# Nanobody substitutions against mussel LDL receptor-related protein 3/10/12

The binder covers a surface made of beta strands, a short helical stretch and neighbouring loops on low-density lipoprotein receptor-related protein 3/10/12 from Mytilus. All structures and binding effects described here come from modelling, and none has been measured experimentally.

Target sequence (possibly one domain of the protein): MLISIRPNTCPVGSTCMSEGETCDGTKDTNGCCGNMFCCTPIPTTTPHEVDCVCKDTCDRDGTDEEYVDINKGCSGNNTCCKPCSSTCGGSFNALMGSFTSPNYPSNYCNNQDCIYNITVEDGNTVLFNFTTIHLDDLNGMNPDFVKVYNAESIAERTFYAEYTGDHHAQIVTVPDNPSSNTVIVYFRSGDTLTNSGFQVTYKIIW

Starting nanobody: QVQLVETGGGLVQPGGSLRLSCTASGFTGDLYEMTWYRQAPGKQRELVAVILGAEGWTNYTDSVRGRFTISRDNTKNMVYLQMNSLKPEDTAVYYCNVNDDDSWGQGTQVTVSS

Here is the predicted structure of the unmutated complex.
């Protein structure tokens, strides 16, 4: 006994399904016999990812704005569309960390207003590395930008950095300020046109 | 060009309250950075409060923290400063600013005196 041979098996992580069965994932007709197909389920992690709506074109404006998730596939020529989030930003108190614009490396959405707070003990400096910046730099009064502040820079009507457009590997140092224990990265998008956004790492140095 | 109008100042006794308002007009785009400053006689203008973004991240100078509250009305392009437990050292002309613009209004006088 007894080798059960099944030529044309699905890749690891995929399951052969009958033609009439519903695949919650990617279909591929290679690897299964007959009228069956391989179903590769959407990877499940905790916390949960938002499900795609696969369609020809995502809705890029209006109250139900969507973004294209470039990291998810849909069958055929359809595009993975996901709803834009109404919230963004975060609070950080670790000695190092990283964060991105919403949806990165997919495009951020319009009308986003994200505040990233970094808590810094007295005597410490924060070093940022904006490894990638791609922001829409349309000329006008409604710009997309990322800015770096603390209480001192706000009081002096200045900032440690302001970026729009395309940049690479930008280093920003925010020195100790005994009047404030918070450094702010503020990302804002206007009402039209988006780009892939930014990625930044920080570390607290002494 | 941006125009700023501050209102709501007046004479009040120590421990009293006032609410300042700022109306901003003549700008394009959204208001994303709103600040209150004050200037006492013979002193430099100093930051009082800031509010960033539509979700309203706020910060205050230490001398007013817990007594003053900055807020905004996203539908009316208005910024407010609620001032409670007022002290004589709060006496100043109060100015608002939006989006770090170079324009300033005339300000509104707050006088705290018995």
């Amino acid at each position: 006994m007894l080798i059960s041979i099944r030529p044309n098996t699905c890749p690891v992580g995929s399951t052969c399904m009958s033609e009439g069965e519903t695949c919650d994932g990617t279909k591929d007709t290679n690897g299964c016999c007959g009228n069956m197909f391989c179903c590769t389920p959407i990877p499940t992690t905790t916390p949960h990812e938002v499900d795609c709506v696969c369609k020809d074109t995502c809705d890029r404006d209006g109250t139900d704005e969507e973004y294209v998730d470039i990291n998810k596939g849909c069958s055929g020529n359809n595009t993975c569309c996901k709803p834009c989030s109404s919230t963004c930003g975060g609070s950080f108190n670790a000695l190092m960390g990283s964060f991105t614009s919403p949806n990165y490396p997919s495009n951020y959405c319009n009308n986003q207003d994200c505040i990233y707070n970094i808590t810094v003990e007295d005597g410490n400096t924060v070093l940022f590395n904006f490894t990638t910046i791609h922001l829409d730099d349309l000329n006008g009064m409604n710009p997309d930008f990322v800015k770096v502040y603390n209480a001192e820079s706000i009081a002096e009507r200045t900032f440690y950095a302001e970026y729009t457009g395309d940049h690479h590997a930008q280093i920003v140092t925010v020195p100790d300020n005994p009047s404030s224990n918070t450094v702010i990265v503020y990302f804002r998008s206007g009402d039209t046109l988006t780009n892939s956004g930014f990625q930044v790492t920080y570390k607290i140095i002494w | 060009q941006v125009q700023l109008v501050e209102t709501g100042g007046g004479l009040v006794q120590p421990g009293g309250s006032l609410r300042l308002s700022c109306t901003a007009s003549g700008f394009t785009g959204d208001l994303y950075e709103m600040t209150w400053y004050r200037q006492a006689p013979g002193k430099q203008r100093e930051l009082v409060a800031v509010i960033l973004g539509a979700e309203g991240w706020t910060n205050y100078t230490d001398s007013v923290r817990g007594r003053f509250t900055i807020s905004r009305d996203n539908t009316k392009n208005m910024v407010y400063l609620q001032m409670n437990s007022l002290k004589p050292e709060d006496t100043a002309v109060y100015y608002c600013n939006v989006n770090d613009d170079d324009s300033w209004g005339q300000g509104t006088q707050v006088t705290v005196s018995s």

Numbering is sequential along each chain and follows no antibody scheme. Every substitution is in the nanobody, and each step is compared with the template, the best design so far.

## Step 1: Y32K+D101N

In CDR1, Y32 packs against target F145, Y186 and R188, while in CDR3 the backbone of D101 hydrogen-bonds to target R157. The pair is predicted to be strongly deleterious and is dropped. The variant has no reliable binding pose. Lysine may be repelled by target R188, but the two effects cannot be separated.

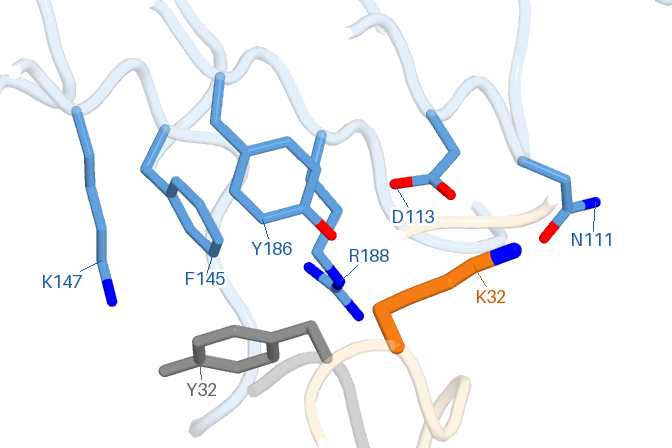
Y32K with the old side chain in gray, the new one in orange and target residues, including F145, Y186 and R188, in blue. Only one of the repeated predictions is pictured each time, with dashes for its possible hydrogen bonds; the text counts only contacts that most of the models share.

## Step 2: Y32N

This substitution removes the same ring from target F145, Y186 and R188. Predicted affinity is much lower, and tyrosine stays. Again no dependable pose emerges. A small neutral amide probably offers nothing to make up for the lost aromatic packing.

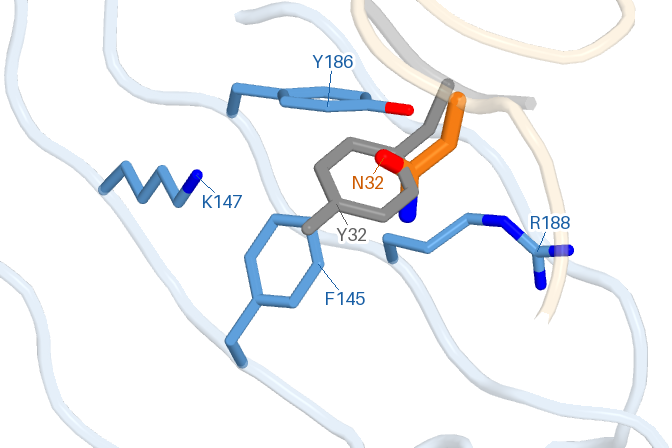
Y32N beside target F145, K147, Y186 and R188.

## Step 3: E55I+D100N

E55 in CDR2 only grazes target S86, and D100 in CDR3 lies against target R157 and forms a salt bridge with it. The combination is predicted to be beneficial and becomes the template.

I55 brushes target S86 and D113. N100 still packs against R157 and now hydrogen-bonds to it, with backbone atoms on both sides taking part. Elsewhere, binder Y37 gains a hydrogen bond to the backbone of target I154, and binder L52 meets target Y186. The new hydrogen bonding may help, as may removing a negative charge near D113, but this step cannot divide the credit.

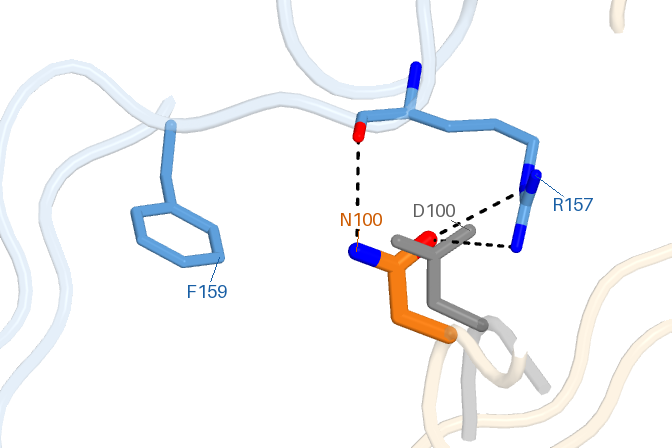
D100N with target R157 and F159.

## Step 4: G53Y

G53 in CDR2 hydrogen-bonds to target Y186 through its backbone. Tyrosine here is predicted to be highly deleterious, so the template is unchanged. The variant cannot be placed with confidence. With the backbone so close to the target, there may be no room for a ring, or the loop may need glycine's flexibility.

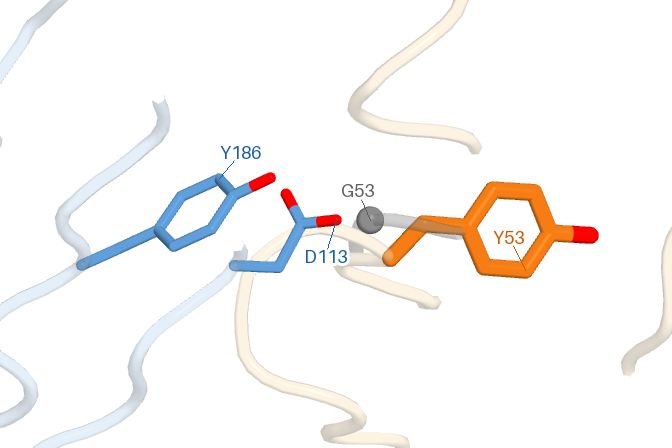
G53Y laid onto the template's pose, with target D113 and Y186.

## Step 5: W57Y

The indole of W57 in CDR2 rests on target I115 and I184. With tyrosine, predicted affinity falls sharply, and tryptophan is retained. Y57 reaches both isoleucines, so the contact partners alone do not explain the loss. Its smaller ring may cover this hydrophobic patch less fully.

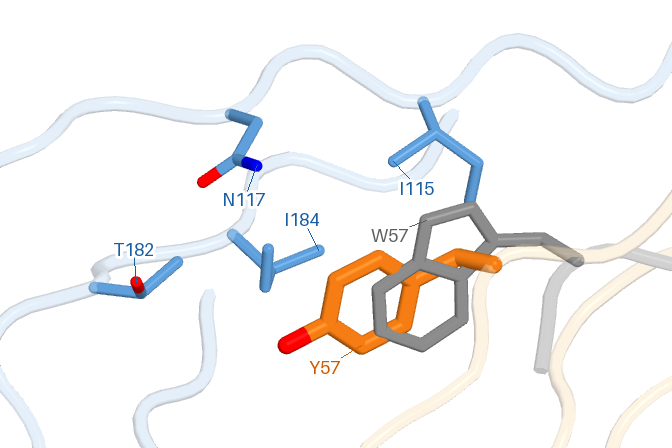
W57Y near target I115, N117, T182 and I184.

## Step 6: W57Y+N100D

W57 sits on target I115 and I184, and N100 is hydrogen-bonded to target R157. Replacing both is predicted to be deleterious, and neither change is kept. Y57 touches the same isoleucines, while D100 trades the hydrogen bonds for a salt bridge. The contacts do not show why the pair costs less than W57Y alone.

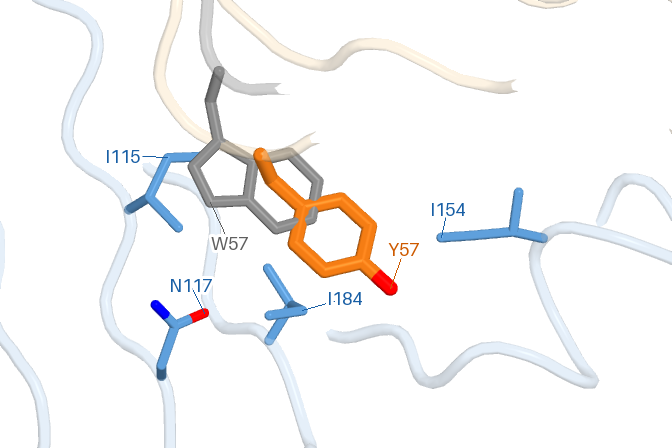
W57Y with target I115, N117, I154 and I184.

## Step 7: T28N+A54K

T28 in CDR1 makes a glancing contact with target M141, and the backbone of A54 in CDR2 hydrogen-bonds to target D113. Predicted affinity is higher, and both substitutions enter the template.

N28 now packs against M141, and K54 preserves the backbone bond. Closer packing could help, as could a positive charge near the acidic D113, although no salt bridge appears. Neither substitution is tested alone.

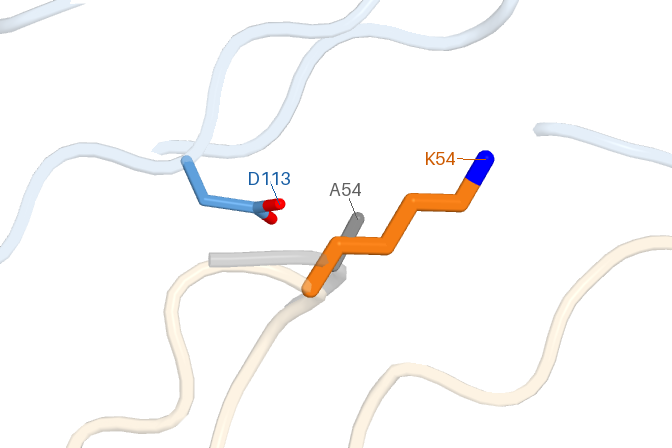
A54K next to target D113.

## Step 8: G29N

G29 in CDR1 skims target M141 and N142. Asparagine is predicted to be deleterious and is discarded. N29 touches the same residues just as lightly, and binder D30 gains packing against target R188. These contacts leave the loss unexplained, though the loop may prefer a backbone shape that suits glycine.

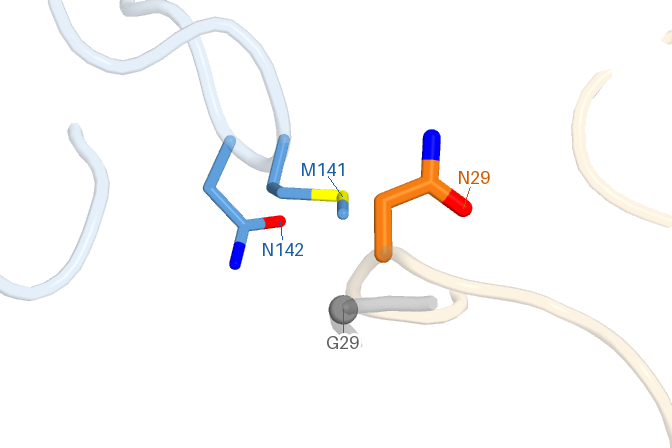
G29N beside target M141 and N142.

## Step 9: N100D

N100, which packs against and hydrogen-bonds to target R157, reverts to aspartate on its own. The result is a large drop in predicted affinity, so asparagine remains. D100 forms a salt bridge with R157 and leans on target F159, but the earlier hydrogen bonds disappear. The neutral amide seems to fit this site better than the opposite charge does.

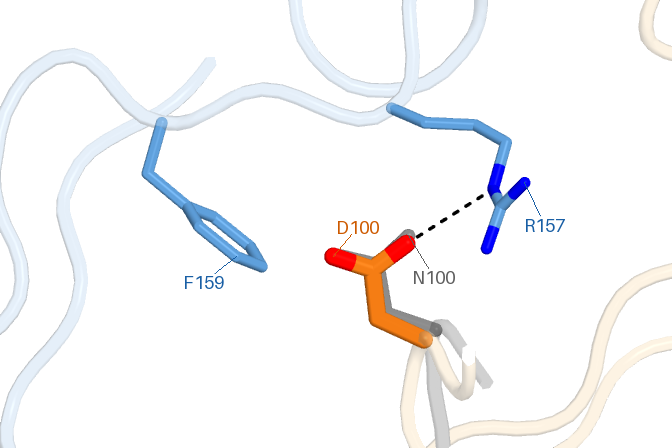
N100D near target R157 and F159.

## Step 10: I55A+N100D

In the current template, I55 packs against target D113, while N100 holds target R157 through hydrogen bonds. Predicted affinity is lower for the double variant, which is set aside.

A55 has no lasting target contact, D100 returns to its salt bridge, and binder Y32 gains packing against target Y186. N100D could account for the loss by itself, so the effect of alanine is unclear.

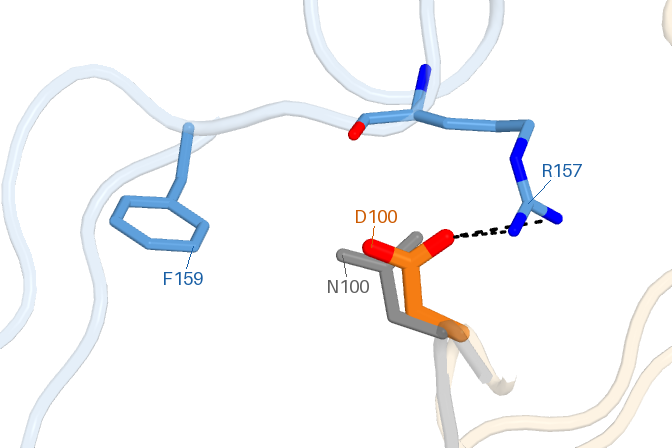
N100D with target R157 and F159.

## Step 11: T35L+W57S

T35 in CDR1 lightly touches target I154, and W57 spans target I115 and I184. Together the substitutions are predicted to be very deleterious, and the template stands. L35 makes no better contact with I154, while S57 keeps I115 but loses I184. This fits a need for a large ring at position 57, though leucine may share the blame.

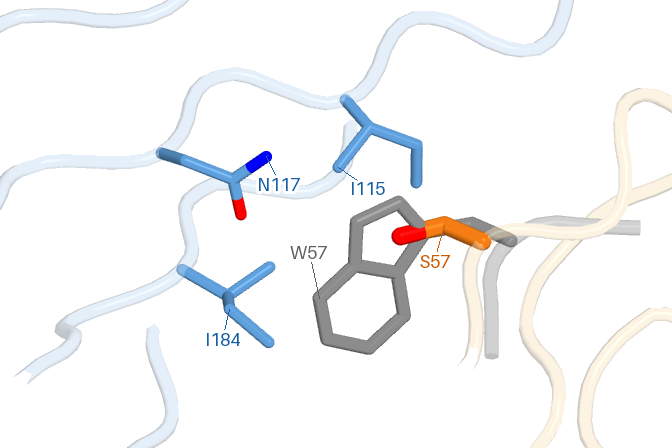
W57S with target I115, N117 and I184.

## Step 12: Y32D

Y32 now packs against target P143, F145 and R188, and its backbone hydrogen-bonds to target Y186. Aspartate is predicted to be beneficial, giving a new template.

D32 stays against F145 and forms a salt bridge with R188. Binder D30 gains a hydrogen bond to target N142, Y37 gains one to the backbone of target A155, and the I55 backbone gains one to target D113. Binder N100 loses its side-chain hydrogen bond to target R157. Since the similarly sized asparagine fares badly, albeit in an earlier template, the negative charge is probably what compensates for the missing ring.

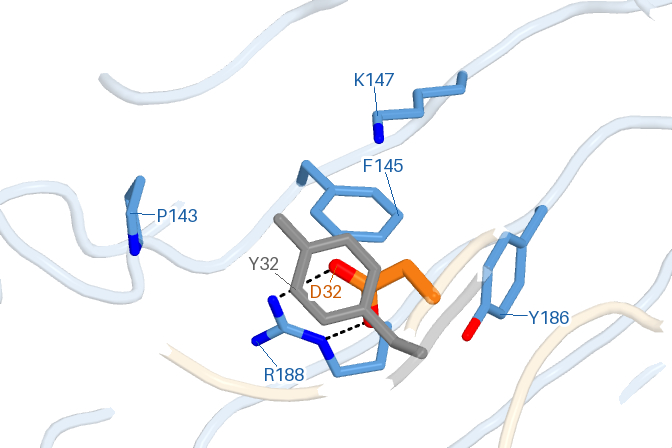
Y32D among target P143, F145, K147, Y186 and R188.

## Step 13: N100D

At this point N100 packs against target R157 and bonds to it through its own backbone. With aspartate, predicted affinity is far lower, and the change is rejected.

D100 keeps the packing and makes a salt bridge but loses the backbone bond. The bonds from binder Y37 to target A155 and from binder I55 to target D113 also vanish, suggesting that position 100 affects how the whole nanobody sits.

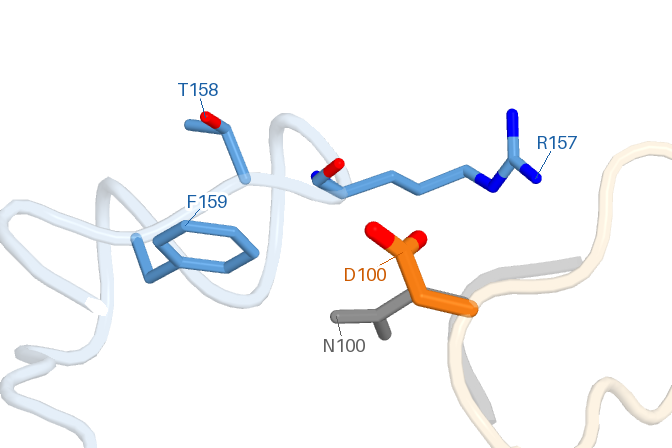
N100D alongside target R157, T158 and F159.

## Step 14: N28S+I55L

N28 rests on target M141, and I55 both packs against target D113 and hydrogen-bonds to it through the backbone. This pair is predicted to be deleterious and is not carried forward. S28 only grazes M141, and L55 merely brushes target S86 and D113. Serine may be too short and leucine differently branched in an unhelpful way, and either could be responsible.

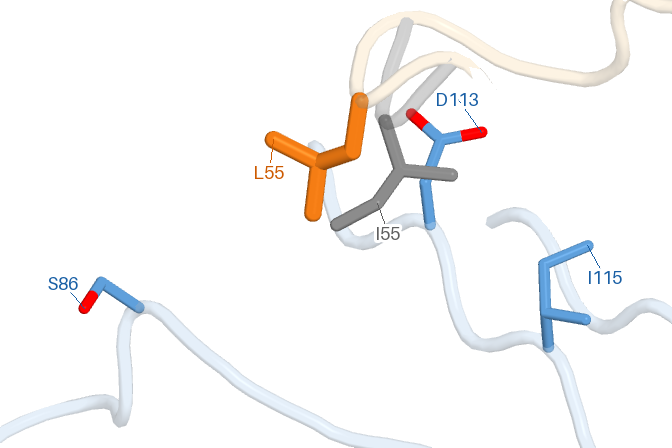
I55L near target S86, D113 and I115.

## Step 15: D30N+L52F

D30 in CDR1 hydrogen-bonds to target N142 and forms a salt bridge with target R188, while L52 in CDR2 packs against target I115 and Y149. Predicted affinity drops steeply, leaving the template as it is.

N30 retains only faint contact with its partners, F52 loses I115, and the pose shifts. Binder E33 swaps its salt bridge from target K147 to R157, and binder Y37 loses its bonds to the backbone of target I154 and A155. New packing of binder D32 on target R188 and W57 on target A151 does not compensate. The lost charge, the bulkier ring or both may unseat the binder.

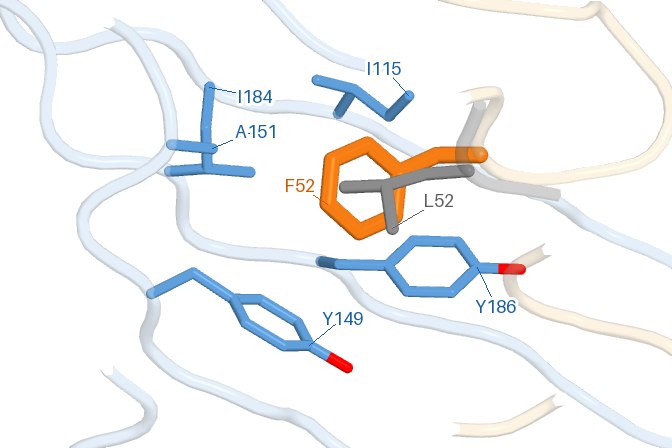
L52F with target I115, Y149, A151, I184 and Y186.

## Step 16: D30E+D32Q

D30 and D32 both form salt bridges with target R188, with D30 also bonding to target N142 and D32 touching target F145. The substitutions are predicted to be strongly deleterious and are not adopted.

E30 makes no stable contact, and Q32 packs against F145 and R188 without a salt bridge. Binder Y37 loses its bond to target A155, and binder I55 its packing on target D113. Side-chain length may matter at 30 and charge at 32, but the effects are not isolated.

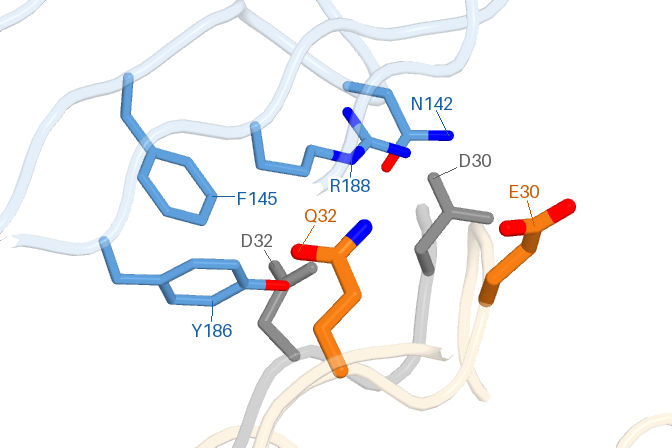
D30E+D32Q with target N142, F145, Y186 and R188.

## Resulting design

The best design is the template from step 12, carrying T28N+Y32D+A54K+E55I+D100N. Its predicted affinity is much higher than that of the starting nanobody, and its interface is modelled with confidence.

Final sequence: QVQLVETGGGLVQPGGSLRLSCTASGFNGDLDEMTWYRQAPGKQRELVAVILGKIGWTNYTDSVRGRFTISRDNTKNMVYLQMNSLKPEDTAVYYCNVNNDDSWGQGTQVTVSS

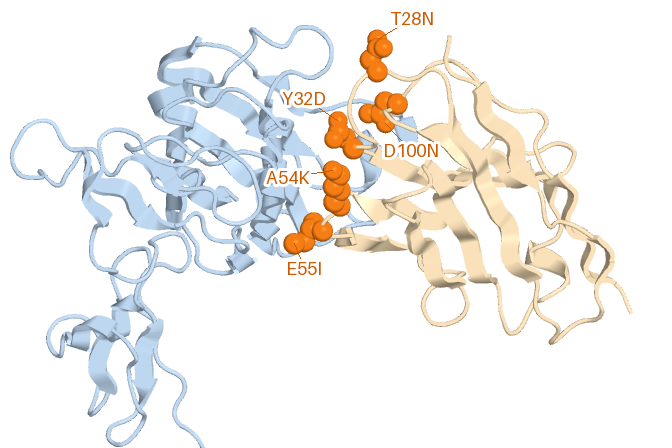
The final complex, with the target in pale blue, the binder in pale orange and side chains that differ from the start as orange spheres.

## What the target wants from a binder

The predictions favor acidic side chains along the target's basic strand residues: binder D30 and D32 against R188, and E33 against K147 and Y149. At position 32, tyrosine is workable and aspartate preferred, while variants with lysine, asparagine or glutamine do poorly.

Target R157 is different. It is met by binder Y37, N100, D101, D102 and W104, and although D102 supplies a salt bridge, the predictions consistently favor neutral asparagine over aspartate at 100.

The hydrophobic surface suits a large indole at binder position 57, over target I115 and I184, with L52 on target I115 and Y149. Binder Y37, L47 and V50 cover the helix at target I154 and A155, although they are never varied. N28 on target M141, and K54 and I55 at target D113, belong to favored pairs whose individual contributions are unresolved.

The predictions argue against shrinking W57, restoring aspartate at 100, replacing the glycines at 29 and 53 with larger residues, and disturbing the aspartates that face target R188.